Nanobody against a ribosomal subunit interface protein: what each change does at the contact surface

The target is the ribosomal subunit interface protein from Candidatus Curtissbacteria (possibly just one domain of it), and the binder is a 120-residue nanobody. Everything below, both the structures and the verdicts on binding, comes out of computation; nobody has measured any of it.

Target sequence: MKVSITAIHLKEFPKAKEYAQSKIESLAKYHPHLEAVNVRLIGKKSHRGQEQDYYCELIIHIPKHRIEILDSERAINKAIDKAIERAKKTLVRYKEKGISKKHKAAIRAKTVRRI

Starting nanobody: QVQLQESGGGLVQAGGSLRLSCAASGSVSSIFAMGWYRQAPGKQRELVAHSTKSGYLNYADSVKGRFTISRDNAKNTVYLQMNSLKPEDTAVYYCNAFRFDSSGGIIDYWGQGTQVTVSS

Predicted complex (target, then binder):
Amino acid sequence: MKVSITAIHLKEFPKAKEYAQSKIESLAKYHPHLEAVNVRLIGKKSHRGQEQDYYCELIIHIPKHRIEILDSERAINKAIDKAIERAKKTLVRYKEKGISKKHKAAIRAKTVRRI
Amino acid sequence: QVQLQESGGGLVQAGGSLRLSCAASGSVSSIFAMGWYRQAPGKQRELVAHSTKSGYLNYADSVKGRFTISRDNAKNTVYLQMNSLKPEDTAVYYCNAFRFDSSGGIIDYWGQGTQVTVSS
């Protein structure tokens, strides 16, 4: 599994990266063919001491599928946690599809990109 | 609110080994990672190794394969086993623990430092 972690406008990136990397290690057990996870950690610029939203974007590659997740929280570690929990659920759904022969309306696990 | 007590270190010949210890006390439940930084004279402090609560291990490239970090969760203690020591490993080694605050800021705790000197 390949992992790439980058950041935009994030002061404490080295330790936030370490947090993200520890959480991503857990994803491999939810799908047998997890190929890559690309992570982008996004902080907003401070606005005169105002609260700042943080974002975690995951782009996850499994055979024949690309999963995109974008979540936000008031803290970067919480944004990472939220994105990772959605990733776990989505990977389990794709693994179960590979086992089940049941017909379902084609559901692509798309996360609408938020602005 | 977190105190770090470190020990181990000293003078050793190149190719030798040392084991560092660091015990955490106080408000330890919120600590995300514990480990070691080092600082050589005239250089910036650099990460050596961290161990997270979940068991993820992070090593600097310069020490991979030679140093091993381990953790005793019951004692809130981390150990750094340093093998195949080189003169360039000479530095003050600082125990570090960090956590996130409610706003996602990083709170660091530091030990007093222990000198490791590797003679050629």
């Amino acid at each position: 599994m390949k992992v790439s972690i980058t950041a935009i406008h994030l002061k404490e990136f080295p330790k936030a990266k370490e947090y993200a990397q520890s959480k991503i290690e857990s994803l491999a057990k939810y799908h047998p063919h997890l190929e890559a996870v690309n992570v982008r950690l996004i902080g907003k610029k401070s606005h005169r001491g105002q609260e700042q939203d943080y974002y975690c974007e995951l782009i996850i590659h499994i055979p024949k599928h690309r999963i995109e997740i974008l979540d936000s929280e008031r803290a970067i570690n919480k944004a990472i946690d939220k994105a990772i929990e959605r990733a776990k659920k989505t990977l389990v759904r794709y693994k179960e599809k590979g086992i089940s022969k049941k017909h379902k309306a084609a559901i692509r696990a798309k996360t609408v990109r938020r602005i | 609110q977190v105190q770090l007590q470190e020990s181990g270190g000293g003078l050793v010949q190149a190719g030798g080994s040392l084991r560092l210890s660091c015990a955490a006390s106080g408000s330890v439940s919120s600590i995300f990672a514990m480990g070691w930084y080092r600082q050589a004279p005239g250089k910036q402090r650099e990460l050596v190794a961290h161990s997270t609560k979940s068991g993820y291990l992070n090593y600097a490239d310069s020490v991979k394969g030679r140093f091993t970090i381990s953790r005793d969760n019951a004692k809130n203690t981390v150990y750094l086993q340093m093998n195949s020591l080189k003169p360039e490993d000479t530095a003050v080694y600082y125990c570090n623990a960090f956590r996130f605050d409610s706003s996602g800021g990083i709170i660091d705790y530091w030990g007093q430092g222990t000198q490791v000197t590797v003679s050629s």

Residues are numbered straight along each chain, so the nanobody numbers don't follow an antibody scheme.

The starting design sits on two stretches of the target: a helix running through Lys15, Glu18, Tyr19, Ser22 and Glu25, and a second patch around Ala75 to Lys78. All three binder loops take part. From CDR1, Phe32 rests against Tyr19. From CDR2, His50 and Asn58 both hydrogen-bond to Glu18, while Tyr56 covers Glu18, Gln21, Ser22 and Glu25. From CDR3, Phe98 lies on Lys15, Phe100 reaches Tyr19, Ile76 and Asn77, Ile106 sits against Glu12 and Lys15, and Asp108 forms a salt bridge with Lys15. So the surface mixes charged groups with a few greasy or aromatic spots.

Each step below alters the parent, meaning the best design so far. A changed design becomes the new parent only if it is predicted to bind better.

1. The first change is A33L, in CDR1. Ala33 has no steady contact with the target, though it sits in the same loop as Phe32. Binding was evaluated computationally for A33L, which is predicted to hurt binding, so the starting design remains the parent. The model doesn't settle on a trustworthy placement for Leu33, so there are no new contacts to read. A likely reason is size: leucine is much bulkier than alanine and may crowd a spot that suits a small residue.

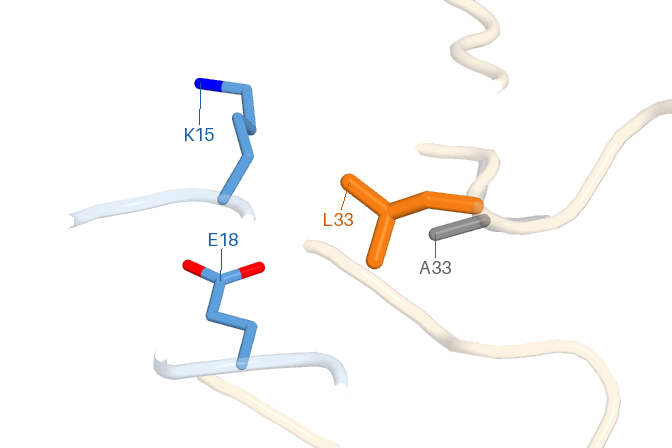
Close-up of A33L with target residues Lys15 and Glu18; the old side chain is gray, the new one orange and the target's residues blue. Here and below, any dashes link polar atoms that lie close in one sampled model; the text counts only contacts that most of the models share.

2. Next is F100K, in CDR3. Phe100 lies against the target's Tyr19, Ile76 and Asn77, bridging the two stretches. For this binder, F100K is predicted to hinder binding, and the parent stays. No dependable position emerges for Lys100. The change swaps an aromatic ring for a flexible, positively charged chain, which probably gives up the broad contact with Tyr19.

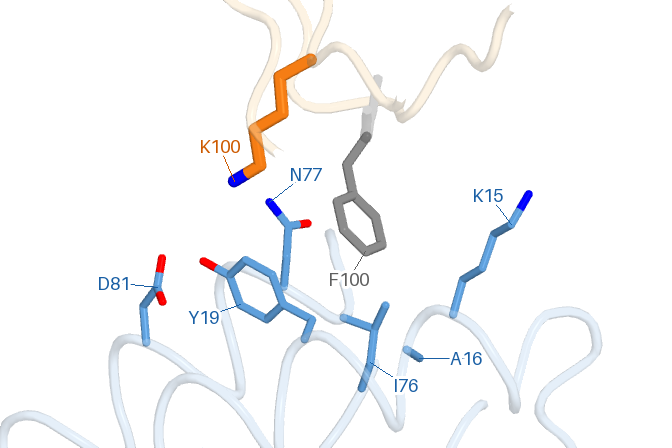
Close-up of F100K, with the variant laid onto the earlier design's pose, showing target residues Lys15, Ala16, Tyr19, Ile76, Asn77 and Asp81.

3. S54T is in CDR2, where Ser54 only grazes the target's Ser22. S54T probably improves binding, and by a large margin in the predictions, so the design carrying Thr54 becomes the parent. Thr54 now makes proper contact with Ser22. Threonine keeps serine's hydroxyl and adds a methyl group, and that small gain in size is the likely reason for the closer fit.

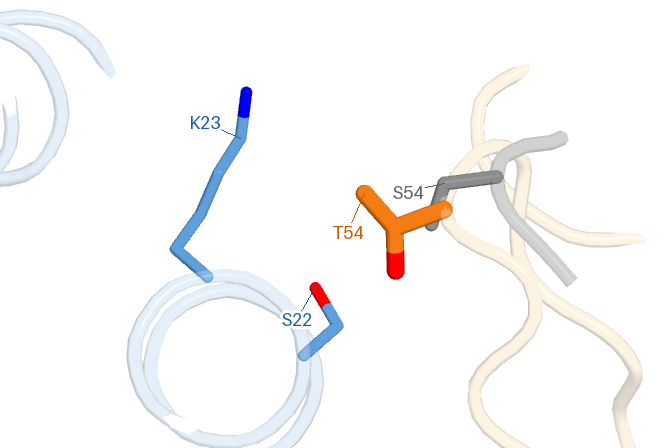
Close-up of S54T with target residues Ser22 and Lys23.

4. F100Q returns to position 100. In the current parent, Phe100 touches Tyr19 and Asn77. Predicted affinity class for F100Q: badly compromised. The parent is kept. Gln100 has no reliable modelled position. Glutamine is polar but uncharged, so charge alone is unlikely to explain the trouble with lysine here; the loss of the aromatic ring is common to both.

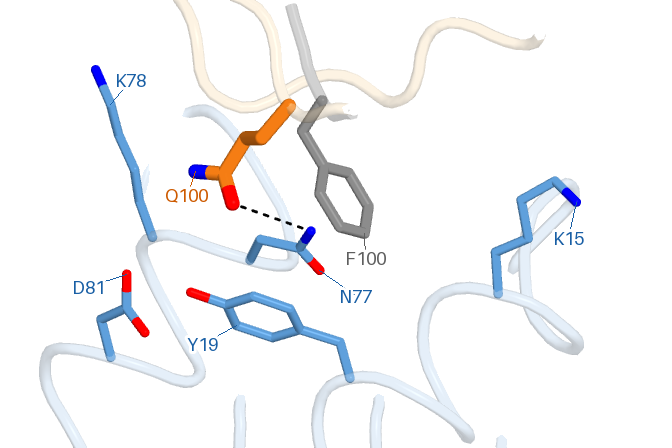
Close-up of F100Q with target residues Lys15, Tyr19, Asn77, Lys78 and Asp81.

5. N58W is in CDR2. Asn58 hydrogen-bonds to the target's Glu18 and lies against it. Binding was evaluated in the model for N58W, which is predicted to hurt binding severely, and the parent stands. The model finds no convincing position for Trp58. Tryptophan is far larger than asparagine and less polar, so it is probably a poor replacement for a compact partner to an acidic residue.

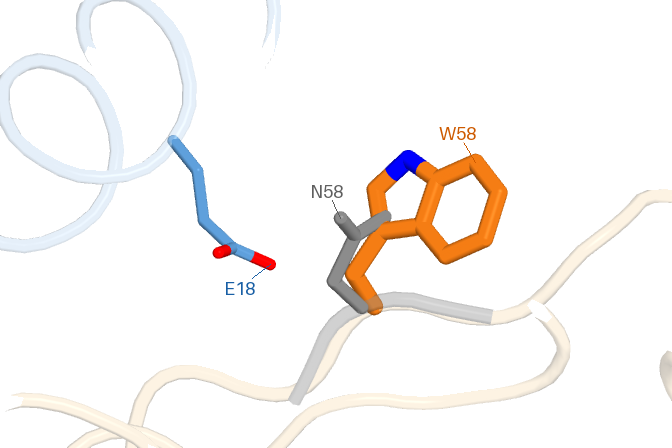
Close-up of N58W, with the variant laid onto the earlier design's pose, showing target residue Glu18.

6. S103F is in CDR3, where Ser103 just brushes the target's Arg74 and Ala75. For this binder, S103F is expected to hinder binding, and the parent is unchanged. Phe103 still only brushes the same two residues, and Thr54 loses its contact with Ser22. The larger ring seems to bring bulk without a firm contact in return. Why Thr54 is affected isn't clear from the contacts.

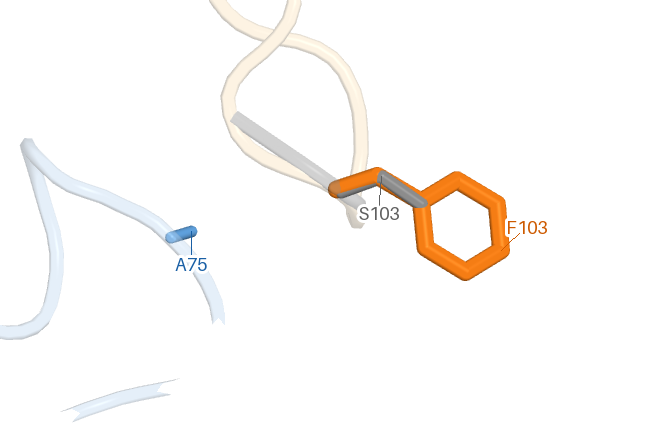
Close-up of S103F with target residue Ala75.

7. Two changes come together here: Y56L in CDR2 and I106L in CDR3. Tyr56 covers Glu18, Gln21, Ser22 and Glu25, and Ile106 sits against Glu12 and Lys15. The pair Y56L and I106L probably impairs binding, with a large predicted loss, so the parent stays. Neither leucine gets a dependable position. Losing the ring at 56 is the more drastic chemical change, since isoleucine and leucine are the same size, but the pair can't tell us which one does the damage.

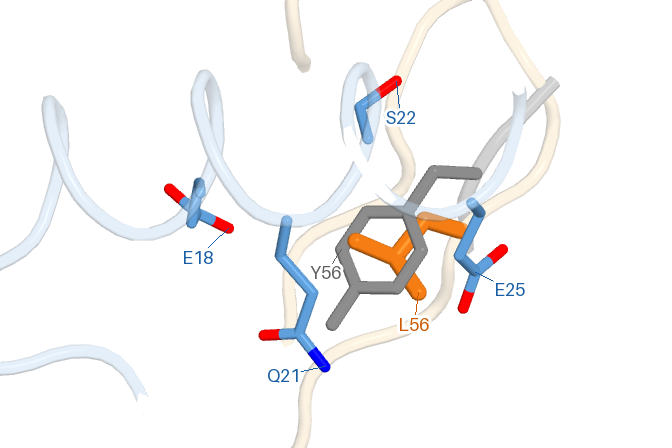
Close-up of Y56L with target residues Glu18, Gln21, Ser22 and Glu25.

8. G104W puts the largest side chain in place of the smallest, in CDR3. Gly104 passes lightly by Ala75, Ile76 and Asn77. Predicted affinity class for G104W: strongly compromised. The parent is retained. Trp104 has no lasting contact with the target, and Thr54 again loses its hold on Ser22. The likely problem is bulk, at a point where the loop runs close to the target.

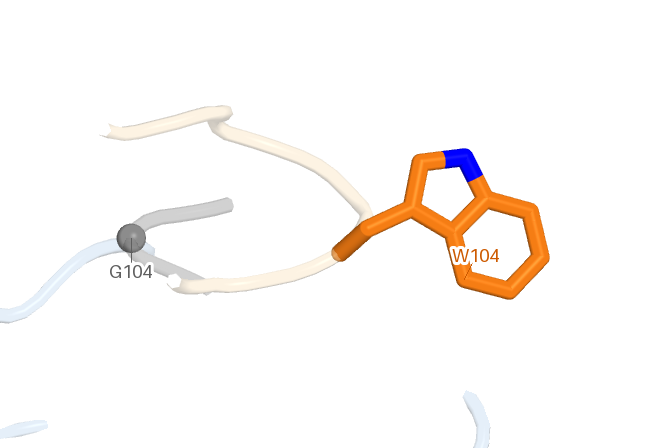
Close-up of G104W, with the old binder laid onto the new pose; no target residue is close enough to be drawn.

9. I106T and D108S are made together in CDR3. Ile106 sits against Glu12 and Lys15, and Asp108 forms the salt bridge with Lys15. Binding was evaluated by computation for the pair, which is predicted to hurt binding severely; the parent holds. Neither new residue has a trustworthy position. The pair removes both a greasy side chain and a negative charge facing a lysine. Either loss could matter, and this step doesn't separate them.

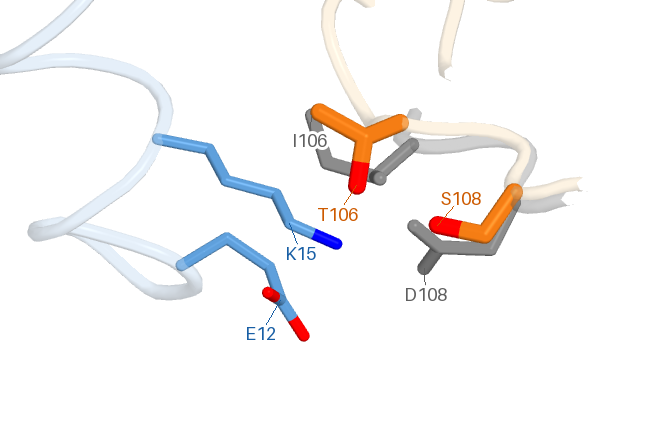
Close-up of I106T and D108S, with the variant laid onto the earlier design's pose, showing target residues Glu12 and Lys15.

10. F98W is in CDR3, where Phe98 lies on the target's Lys15. For this binder, F98W is predicted to help binding, and the design with Trp98 becomes the parent. Trp98 keeps the contact with Lys15 and adds a hydrogen bond to Glu18. Around Ser22, Phe32 now makes contact, and Thr52 and Thr54 each hydrogen-bond to it, although Thr54 no longer packs there. Tryptophan is aromatic like phenylalanine but can also hydrogen-bond, which probably suits a lysine next to a glutamate.

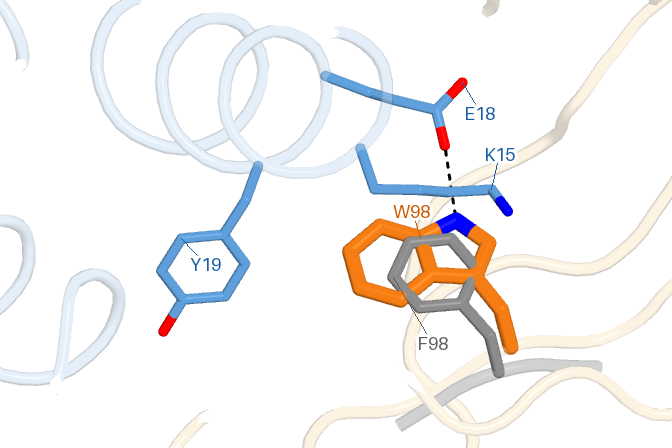
Close-up of F98W with target residues Lys15, Glu18 and Tyr19.

11. G105D is in CDR3, at a glycine with no steady contact with the target. G105D probably makes no real difference to predicted binding, so the parent stays. Asp105 doesn't reach the target either. Trp98 does pick up Tyr19 and Phe100 picks up Ile76, but these extra contacts don't turn into a clear predicted gain. The position probably faces away from the chemistry that matters.

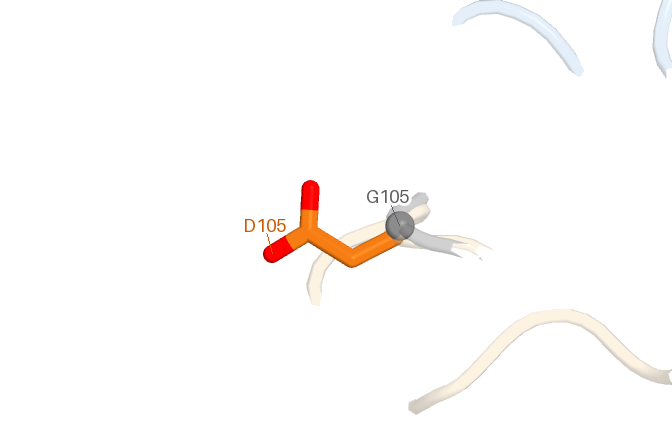
Close-up of G105D; no target residue is close enough to be drawn.

12. Y56F is in CDR2. In this parent, Tyr56 lies over Gln21, Ser22 and Glu25. Predicted affinity class for Y56F: essentially unaltered. The parent is kept. Phe56 touches the same three residues. The two side chains differ only by a hydroxyl, so the ring probably does most of the work here.

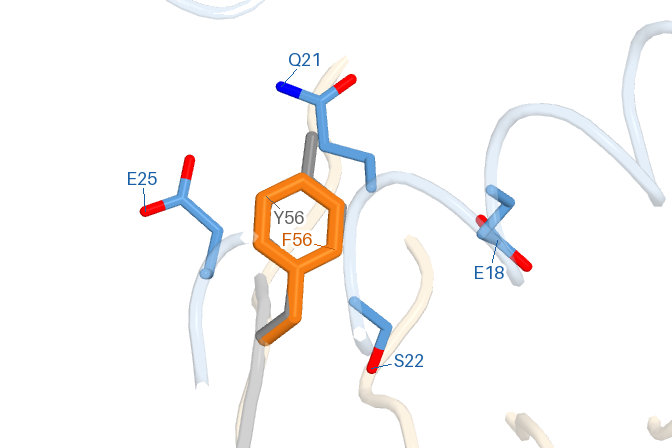
Close-up of Y56F with target residues Glu18, Gln21, Ser22 and Glu25.

13. S102N and I106V come together in CDR3. Ser102 barely meets the target's Lys78, and Ile106 sits against Glu12 and Lys15. Binding was evaluated in the model for the pair, which is predicted neither to help nor to hurt noticeably, so the parent stays. The backbone of Asn102 now hydrogen-bonds to Lys78, Phe100 gains Ile76, and Val106 keeps both of Ile106's contacts. Valine is greasy and branched like isoleucine, which probably makes it a fair stand-in, though a pair can hide opposing effects.

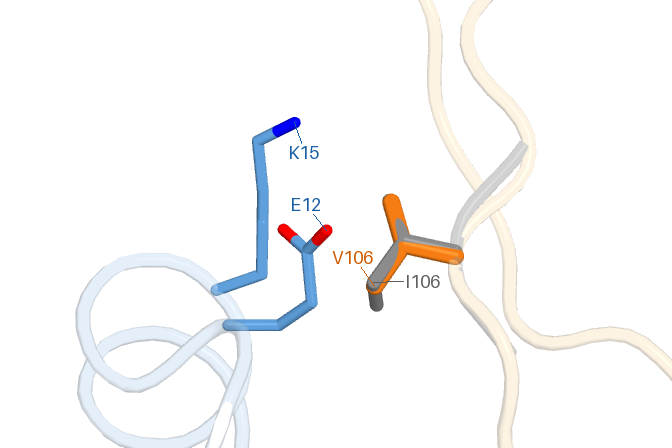
Close-up of I106V with target residues Glu12 and Lys15.

14. W98F and S103G are paired in CDR3. Trp98 lies on Lys15 and hydrogen-bonds to Glu18; Ser103 only skims Arg74 and Ala75. For this binder, the pair is predicted to hinder binding badly, and the parent stands. Phe98 keeps Lys15 but can't make the hydrogen bond to Glu18. Gly103 still only skims the target, now including its Tyr54. The contacts that Phe32, Thr52 and Thr54 make with Ser22 disappear too. Step 10 makes the loss of tryptophan a likely contributor, but the share due to S103G is unknown.

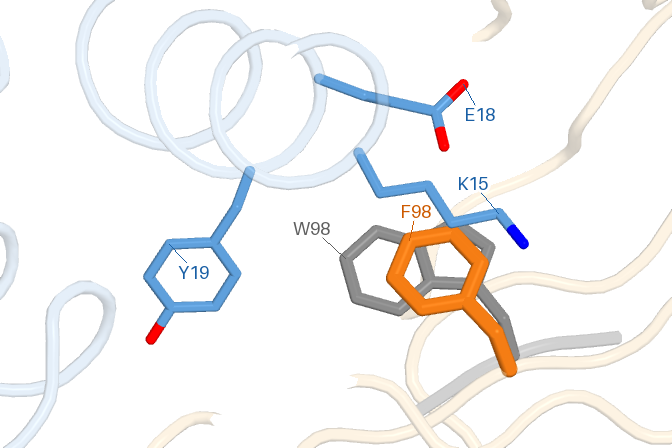
Close-up of W98F with target residues Lys15, Glu18 and Tyr19.

15. A33K in CDR1 is combined with D108W in CDR3. Ala33 lightly touches Glu18, and Asp108 holds the salt bridge to Lys15. The pair probably impairs binding, with a large predicted loss, so the parent remains. Neither new side chain has a reliable position. Tryptophan carries no negative charge to pair with Lys15, and lysine is much larger than alanine, so both are plausible culprits and neither can be singled out.

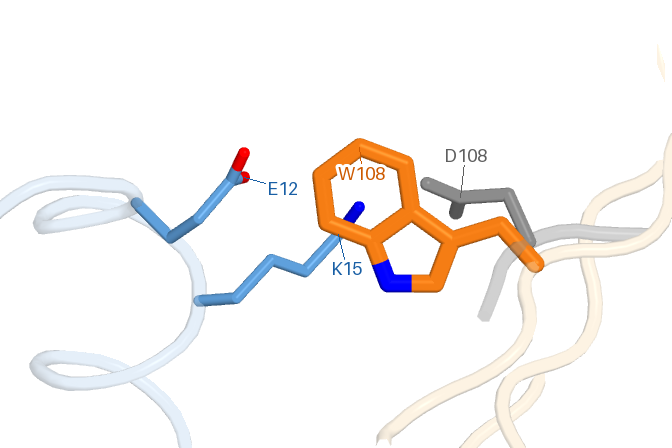
Close-up of D108W, with the variant laid onto the earlier design's pose, showing target residues Glu12 and Lys15.

16. F100Y and I107V are made together in CDR3. Phe100 touches Tyr19 and Asn77, while Ile107 has no steady contact with the target. Predicted affinity class for the pair: improved. The design with Tyr100 and Val107 becomes the parent. Tyr100 keeps both of the old contacts, and Val107 still touches nothing steadily. Elsewhere, Trp98 now also lies against Tyr19, and the backbone of Ser102 hydrogen-bonds to Lys78. Tyrosine preserves the aromatic ring, which fits the earlier results at 100, but the gain can't be assigned to either change alone.

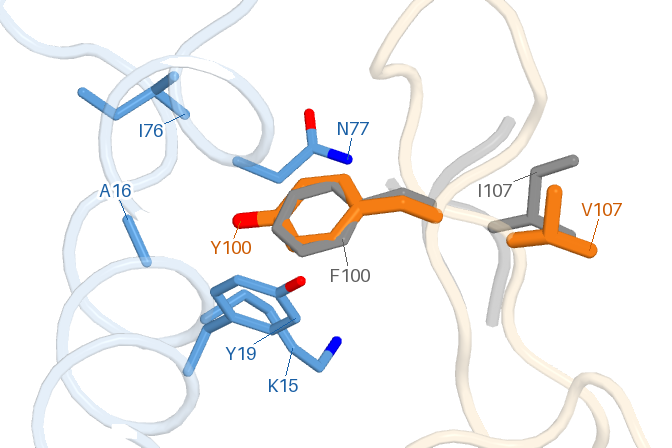
Close-up of F100Y and I107V with target residues Lys15, Ala16, Tyr19, Ile76 and Asn77.

17. W98L is in CDR3. Trp98 lies against Lys15 and Tyr19 and hydrogen-bonds to Glu18. Binding was evaluated computationally for W98L, which is predicted to hurt binding severely, and the parent is kept. Leu98 gets no dependable position. Leucine is greasy but has neither an aromatic ring nor a hydrogen-bonding group, so it probably can't replace what tryptophan does here.

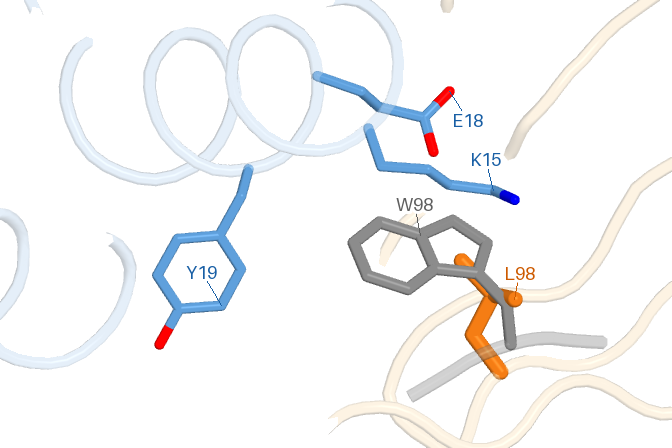
Close-up of W98L, with the variant laid onto the earlier design's pose, showing target residues Lys15, Glu18 and Tyr19.

18. F32Y is in CDR1, where Phe32 lies against Tyr19 and Ser22. For this binder, F32Y is predicted to hinder binding, so the parent stays. Tyr32 keeps Tyr19 and gains a hydrogen bond to Ser22. Thr54 packs on Ser22 again, but the hydrogen bonds that Thr52 and Thr54 made to that residue are lost. The added hydroxyl probably competes for a small polar residue that is already well used.

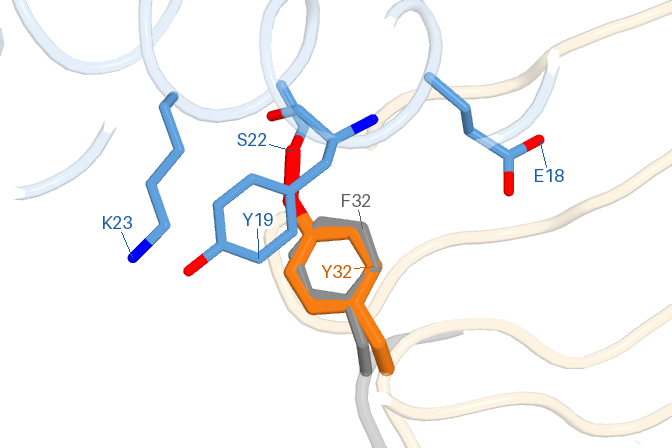
Close-up of F32Y with target residues Glu18, Tyr19, Ser22 and Lys23.

The best design overall is therefore the parent from step 16, which carries S54T, F98W, F100Y and I107V. It is predicted to bind far better than the starting nanobody, and its modelled interface is a confident one.

Final nanobody: QVQLQESGGGLVQAGGSLRLSCAASGSVSSIFAMGWYRQAPGKQRELVAHSTKTGYLNYADSVKGRFTISRDNAKNTVYLQMNSLKPEDTAVYYCNAWRYDSSGGIVDYWGQGTQVTVSS

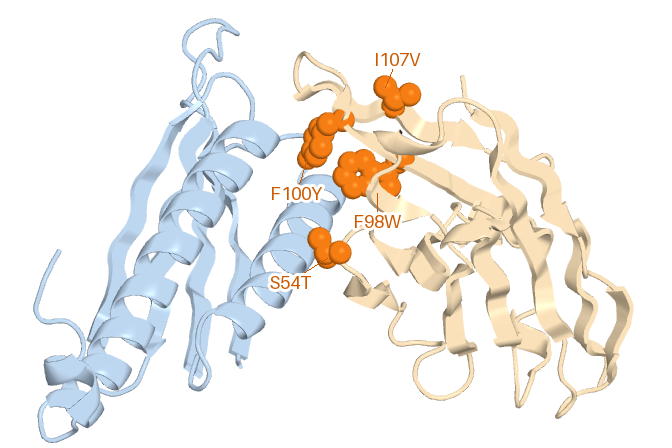
The whole final complex, with the target pale blue, the binder pale orange and the side chains that differ from the start shown as orange spheres.

What does this target want from a binder? The predictions favor an aromatic side chain at 98 that can also hydrogen-bond: tryptophan meets Lys15, Tyr19 and Glu18 together, while leucine does badly. They favor an aromatic at 100 against Tyr19 and Asn77, where lysine and glutamine both fail. An aromatic also suits 56, with or without its hydroxyl, and phenylalanine is preferred to tyrosine at 32.

Around Ser22, small hydroxyl-bearing residues look best: threonine at 54 beats serine, and Thr52, never varied, hydrogen-bonds there too. Glu18 is met by His50, also never varied, and by Asn58, where tryptophan is a poor swap. Near Lys15, a branched greasy residue at 106 and the negative charge of Asp108 look worth keeping, though position 108 was only ever changed alongside another.

The main thing to avoid is bulk where the binder is small: leucine at 33, phenylalanine at 103 and tryptophan at 104 are all predicted to cost binding. Position 105 looks tolerant, at least of aspartate.